A glutamate on a helix of the Lin1263 protein, our target, sat at the heart of the site, where a serine, a tyrosine and a tryptophan from a 124-residue nanobody all offered it hydrogen bonds.

Here is the target: MREDIQRLKDKADTAKMKYHRNIIDRETAKKQIIPYAEAFNTRSKEIAKKYNQKPKLLSVAAFLR

And here is the starting nanobody: EVQLLESGGGEVQPGGSLRLSCAASGFTFSNYGMSWYRQAPGKQREWVSYIDSAGNIYYAESVKGRFTISRDNAKNTLYLQMSSLRAEDTAVYYCAKVTLIDDDDDDGLIKLVWGQGTLVTVKP

Predicted complex (target, then binder):
Amino acid sequence: MREDIQRLKDKADTAKMKYHRNIIDRETAKKQIIPYAEAFNTRSKEIAKKYNQKPKLLSVAAFLR
Amino acid sequence: EVQLLESGGGEVQPGGSLRLSCAASGFTFSNYGMSWYRQAPGKQREWVSYIDSAGNIYYAESVKGRFTISRDNAKNTLYLQMSSLRAEDTAVYYCAKVTLIDDDDDDGLIKLVWGQGTLVTVKP
């Protein structure tokens, strides 16, 4: 599980860094974070169902702060 | 009104291939990222693949190397080419329009608009 999401997280972290350094704009960075958010949310919902909890969903806006 | 209509599902043998299509209407297709999701019996819906408006492509690890997402903006159509199919790929496959609630107040969650789904069955 961690390896399959980690590659997407690495790309999202790179997009965040590029955004903060003015290499890419906010819209471009958001596009590169979305697939990490989709994988994260899928895994979070799996865990939440297993333990009867509310899933924690990734906010792309908060990620880019 | 956004409408998404999946097609191309069916029964296939292990190791086989299928191509799914998703016909989109009610929005400017080329401006939005699109995803495939799937839901196996007794499981919740899971992300499969994403293609953004610029054509960048991403896959869940479970399908990487076996599935290919593509889009044809002139035809407002999203595709999923599936190959090397396995029993665990049996699911209803959904096309999704991906939008982002882009708000500085921490509610930048993903919003998905779904199609009706198309069933893929990989025979034992």

Every structure and every change in binding you will meet was predicted, and none was measured. Numbering runs sequentially along each chain, without an antibody scheme.

That glutamate was the target's Glu38, held by binder Ser35, Tyr37 and Trp47. Nearby, the nanobody's CDR2 loop laid tyrosines across target Leu8, Ile34 and Pro35, while its long CDR3 loop reached the target loop around Leu57. Each mutant was made by editing the best nanobody so far, the running best, and was compared with it.

## Mutant 1: positions 53 and 102

Ser53, which grazed target Lys31, went to Glu. Asp102, salt-bridged to target Arg26 and Lys30 though close to Glu27, went to Tyr. The pair was predicted to destabilize the complex greatly. No reliable pose emerged, so there were no new contacts to read, but losing the salt bridges may have contributed.

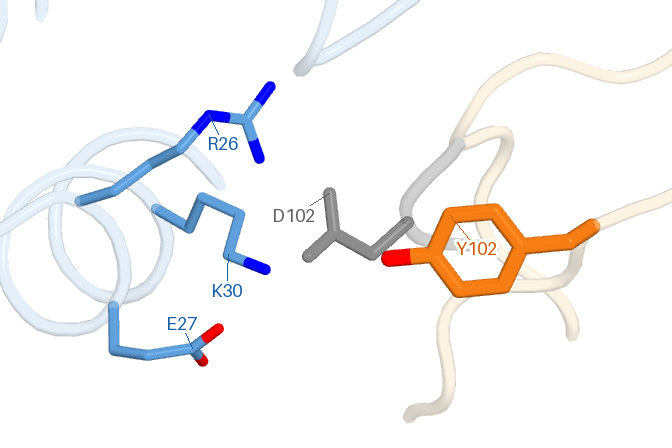
Asp102 to Tyr, laid onto the earlier pose, with the old side chain gray, the new one orange, and target Arg26, Glu27 and Lys30 blue. In every panel, a dashed line is a polar contact in that particular model; the text follows the consensus of the predictions, so the two can differ.

## Mutant 2: positions 100 and 109

Next came Leu100 to Trp and Leu109 to His. The first leucine rested on target Lys30 and Val60, the second on Leu57 and Ser59. These edits were expected to hurt badly, and the nanobody could not be placed with confidence. Tryptophan may have been too bulky, or histidine too polar.

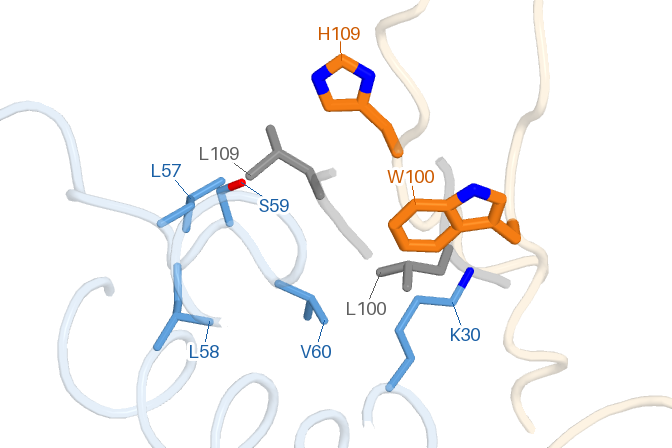
Leu100 to Trp and Leu109 to His on the earlier pose, near target Lys30, Leu57, Ser59 and Val60.

## Mutant 3: positions 52 and 105

Asp52 to Tyr and Asp105 to Thr changed two residues with no steady partner on the target. The prediction was a much less stable complex, with no dependable pose. The contacts did not explain this.

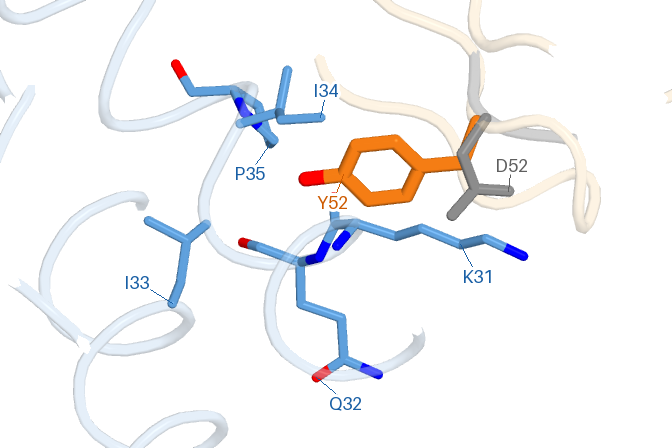
Asp52 to Tyr on the earlier pose, near target Lys31, Ile34 and Pro35.

## Mutant 4: positions 52 and 108

Here Asp52, still without a steady contact, went to Arg, and Gly108 to Gln. The glycine's backbone hydrogen-bonded to the backbone of target Val60. A large destabilization was predicted, and the binding geometry was uncertain. Glycine allows backbone shapes that other residues resist, so that bond may have suffered, though the charge reversal at 52 could also have mattered.

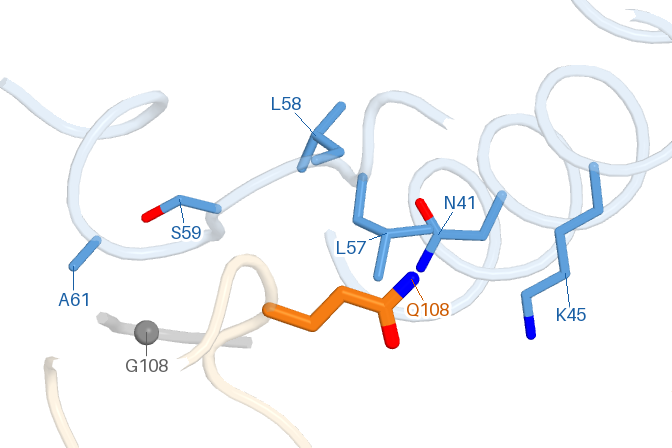
Gly108 to Gln on the earlier pose, beside target Leu57, Leu58 and Ser59.

## Mutant 5: position 110

Ile110, lying against target Ala37 and Glu38, went to Gln. This edit alone was expected to hurt severely, and it left no trustworthy pose. A polar amide was probably a poor substitute for a branched hydrocarbon against the helix, since burying an amide costs its hydrogen bonds to water.

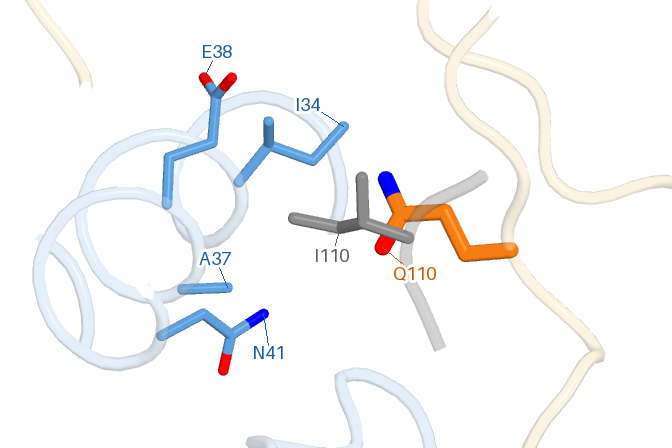
Ile110 to Gln on the earlier pose, facing target Ile34, Ala37 and Glu38.

## Mutant 6: positions 58 and 102

Tyr58 to Pro replaced a ring that covered target Leu8 and Pro35, and Asp102 to Gly replaced the partner of target Arg26 and Lys30. Together they were predicted to destabilize the complex sharply, with no clear pose. Each removed a contacting side chain and might have reshaped its loop, so neither could be singled out.

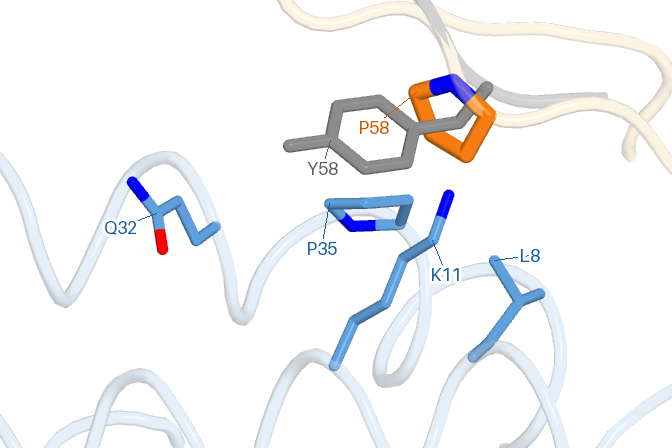
Tyr58 to Pro on the earlier pose, near target Leu8, Lys11 and Pro35.

## Mutant 7: position 98

What about adding a single methylene group? Val98, which touched target Ile34, went to Ile. The edit was expected to hurt a great deal, and no convincing arrangement was found. Perhaps the space was too tight for anything larger, although the contacts alone could not establish that.

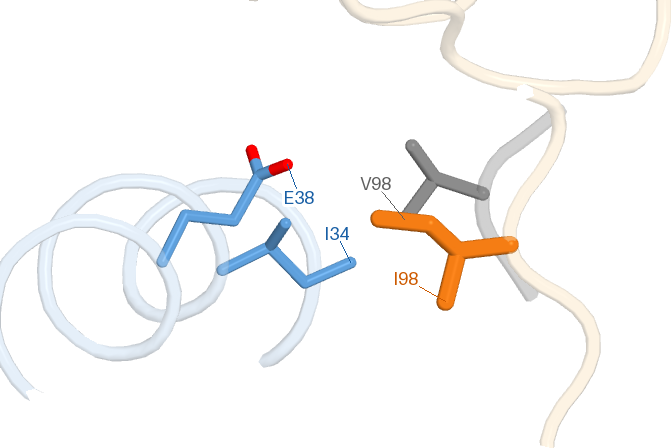
Val98 to Ile on the earlier pose, beside target Ile34 and Glu38.

## Mutant 8: positions 35 and 108

Ser35 to Arg changed a hydrogen-bond partner of target Glu38, while Gly108 to His changed the residue paired with target Val60. The complex was predicted to be far less stable, and its pose was unresolved. Arginine complements glutamate in charge, but may not have fitted where a serine did. Losing the glycine was again a possible cause.

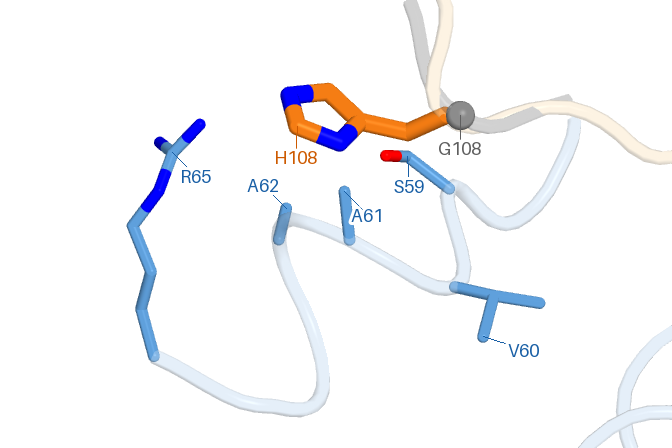
Gly108 to His on the earlier pose, near target Ser59, Val60 and Ala61.

## Mutant 9: positions 53 and 58

Within CDR2, Ser53 to Trp enlarged a residue that brushed target Lys31, and Tyr58 to Leu replaced the ring over target Leu8 and Pro35. This combination was expected to hurt heavily. With no firm pose, we can only suppose that leucine covered less surface, or that tryptophan crowded its neighbours.

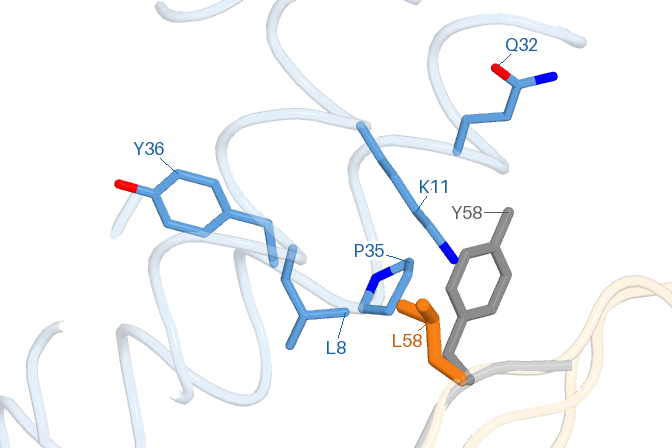
Tyr58 to Leu on the earlier pose, near target Leu8, Lys11 and Pro35.

## Mutant 10: positions 100 and 106

Leu100, in contact with target Lys30 and Val60, went to Ser, and Asp106, which had no lasting contact, went to Glu. Strong destabilization was predicted, without a reliable placement. Small, polar serine plausibly left a nonpolar patch uncovered, though its effect was not isolated.

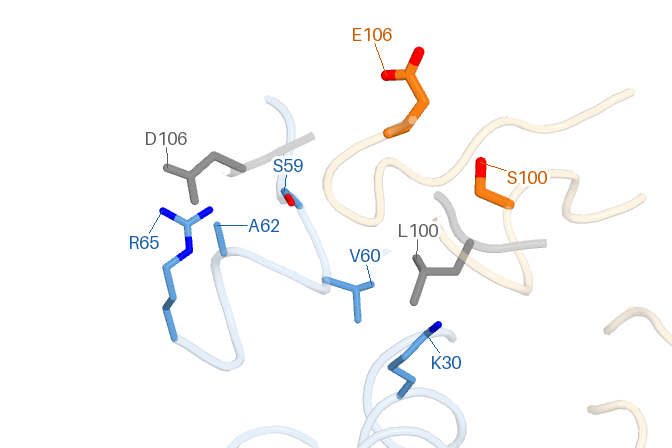
Leu100 to Ser and Asp106 to Glu, with target Lys30, Val60 and Arg65.

## Mutant 11: position 105

Asp105 to Glu lengthened a CDR3 side chain that made no steady contact with the target, keeping its charge. The edit was predicted to stabilize the complex, and this mutant became the running best. Glu105 found no steady partner either, but binder Leu100 gained a contact with target Ile34. The benefit may therefore have been indirect, through the way the loop settled.

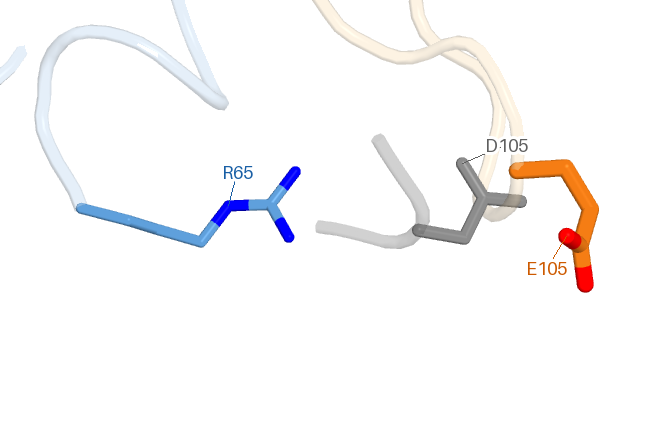
Asp105 to Glu, with target Arg65.

## Mutant 12: positions 101 and 109

With Glu105 carried forward, Ile101 went to Thr and Leu109 to Glu. The isoleucine had no regular target contact, whereas the leucine leaned on target Leu57 and Ser59. The edits were expected to hurt greatly, and the pose became uncertain. A charge against the nonpolar target Leu57 seemed the likelier problem.

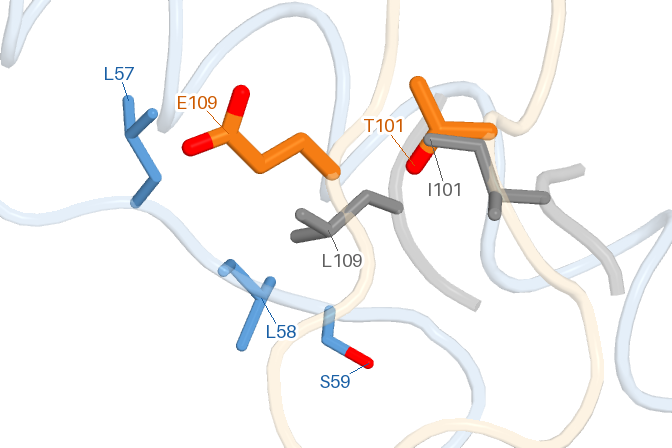
Leu109 to Glu and Ile101 to Thr, with target Leu57, Leu58 and Ser59.

## Mutant 13: positions 107 and 109

Asp107, whose backbone hydrogen-bonded to target Ser59, went to Lys. Leu109, on target Leu57 and Ser59, went to Val. These were predicted to destabilize the complex severely, leaving no credible pose. Valine may have lacked leucine's reach, or the reversed charge may have disturbed the loop.

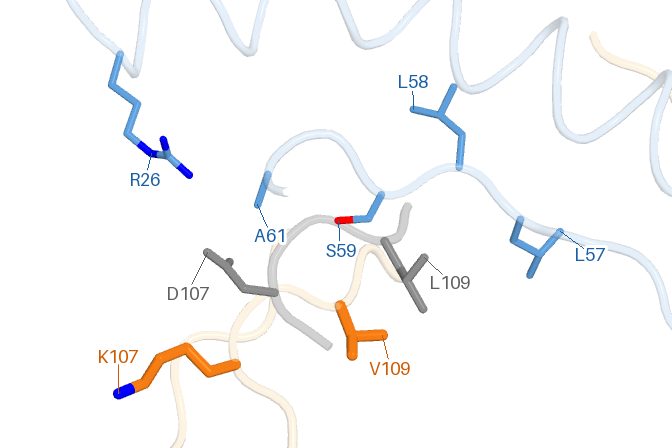
Asp107 to Lys and Leu109 to Val on the earlier pose, near target Leu57, Ser59 and Ala61.

## Mutant 14: positions 59 and 110

Tyr59 to Trp came with Ile110 to Glu. In the running best, the tyrosine only skimmed target Leu8, while the isoleucine sat on target Ile34 and Ala37. A far less stable complex was predicted, with its geometry in doubt. As with glutamine earlier, a polar group at 110 probably suited that nonpolar surface poorly, though the tryptophan could have added to the cost.

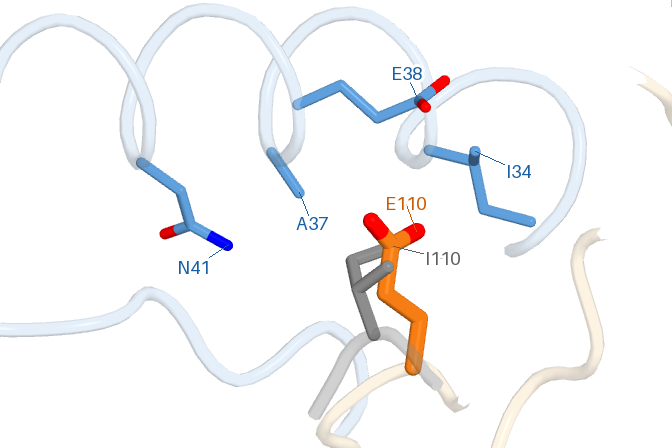
Ile110 to Glu on the earlier pose, facing target Ile34, Ala37 and Glu38.

## Mutant 15: position 58

Tyr58 to His exchanged the ring on target Leu8 and Pro35 for another aromatic ring. By itself, this was expected to hurt badly, and no pose could be trusted. Taken with the proline and leucine mutants, it suggested that this patch favored tyrosine's broad face over smaller side chains.

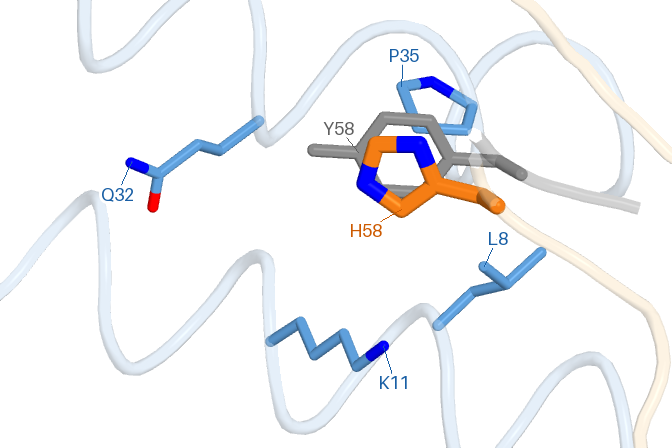
Tyr58 to His, with target Leu8, Lys11, Gln32 and Pro35.

## Mutant 16: position 100

Leu100, by now nestled among target Lys30, Ile34 and Val60, went to Arg. The prediction was a major destabilization, with no settled pose. Arginine would have brought positive charge to a largely nonpolar spot beside a lysine. Alongside the tryptophan and serine mutants, this pointed to a preference for a medium-sized hydrophobic residue.

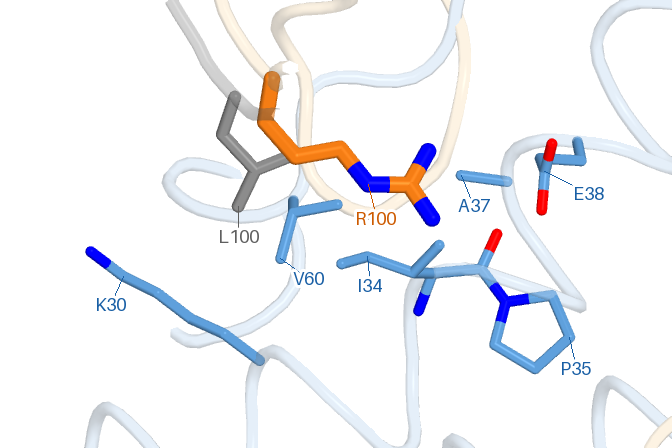
Leu100 to Arg on the earlier pose, among target Lys30, Ile34 and Val60.

## Mutant 17: positions 54 and 101

Ala54 went to Asp and Ile101 to Thr, and neither old residue touched the target consistently. The pair was expected to help, and both edits joined the running best. Asp54 formed a salt bridge with target Lys31, Thr101 made no steady contact, and binder Glu61 lost its salt bridge to target Arg7. The new charge pair was a plausible source of the gain, but neither edit was tried alone. Tolerance of Thr101 here also suggested that Leu109 to Glu had been the trouble in mutant 12.

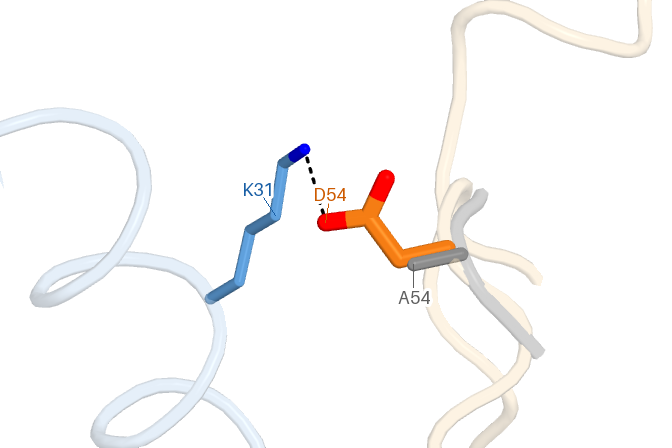
Ala54 to Asp, with target Lys31.

## The overall best

Mutant 17 was the best design overall, carrying Ala54 to Asp, Ile101 to Thr and Asp105 to Glu. Its interface was modelled with confidence, and its complex was predicted to be far more stable than the starting one.

Here is its sequence: EVQLLESGGGEVQPGGSLRLSCAASGFTFSNYGMSWYRQAPGKQREWVSYIDSDGNIYYAESVKGRFTISRDNAKNTLYLQMSSLRAEDTAVYYCAKVTLTDDDEDDGLIKLVWGQGTLVTVKP

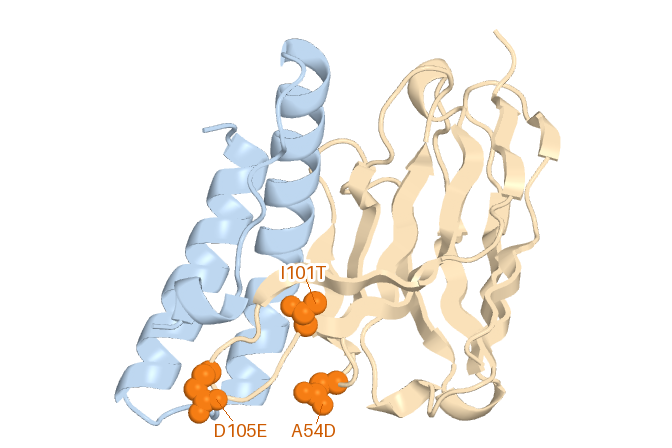
The whole final complex, with the target pale blue, the binder pale orange and the side chains that differ from the start as orange spheres.

So what did this target want from a binder? At the centre, the predictions favored a design with hydrogen-bond donors, binder Ser35 and Tyr37, on target Glu38, and aromatic rings, binder Trp47, Tyr50 and Tyr58, around target Pro35. Of these, only Tyr58 was edited alone. In CDR3, they favored closely fitting hydrophobic side chains: Val98, Leu100 and Ile110 against the target helix, and Leu109 against the target loop, with Gly108 pairing its backbone with target Val60.

At the rim, they favored acidic residues. Binder Asp54 joined Asp52 and Ser53 around target Lys31, and glutamate was preferred to aspartate at 105 without a steady contact of its own. The case for binder Asp102 was less clear, since it was never edited alone and its salt bridges were absent from the final interface.

The predictions argued most directly against a polar residue at binder position 110, a positive charge at 100, a smaller ring at 58 and extra bulk at 98. Replacing Ser35, Asp52, Ser53, Gly108 or Leu109 also looked risky, although that evidence came only from paired edits. What they favored overall was keeping the packed centre intact while adjusting the residues around its edge.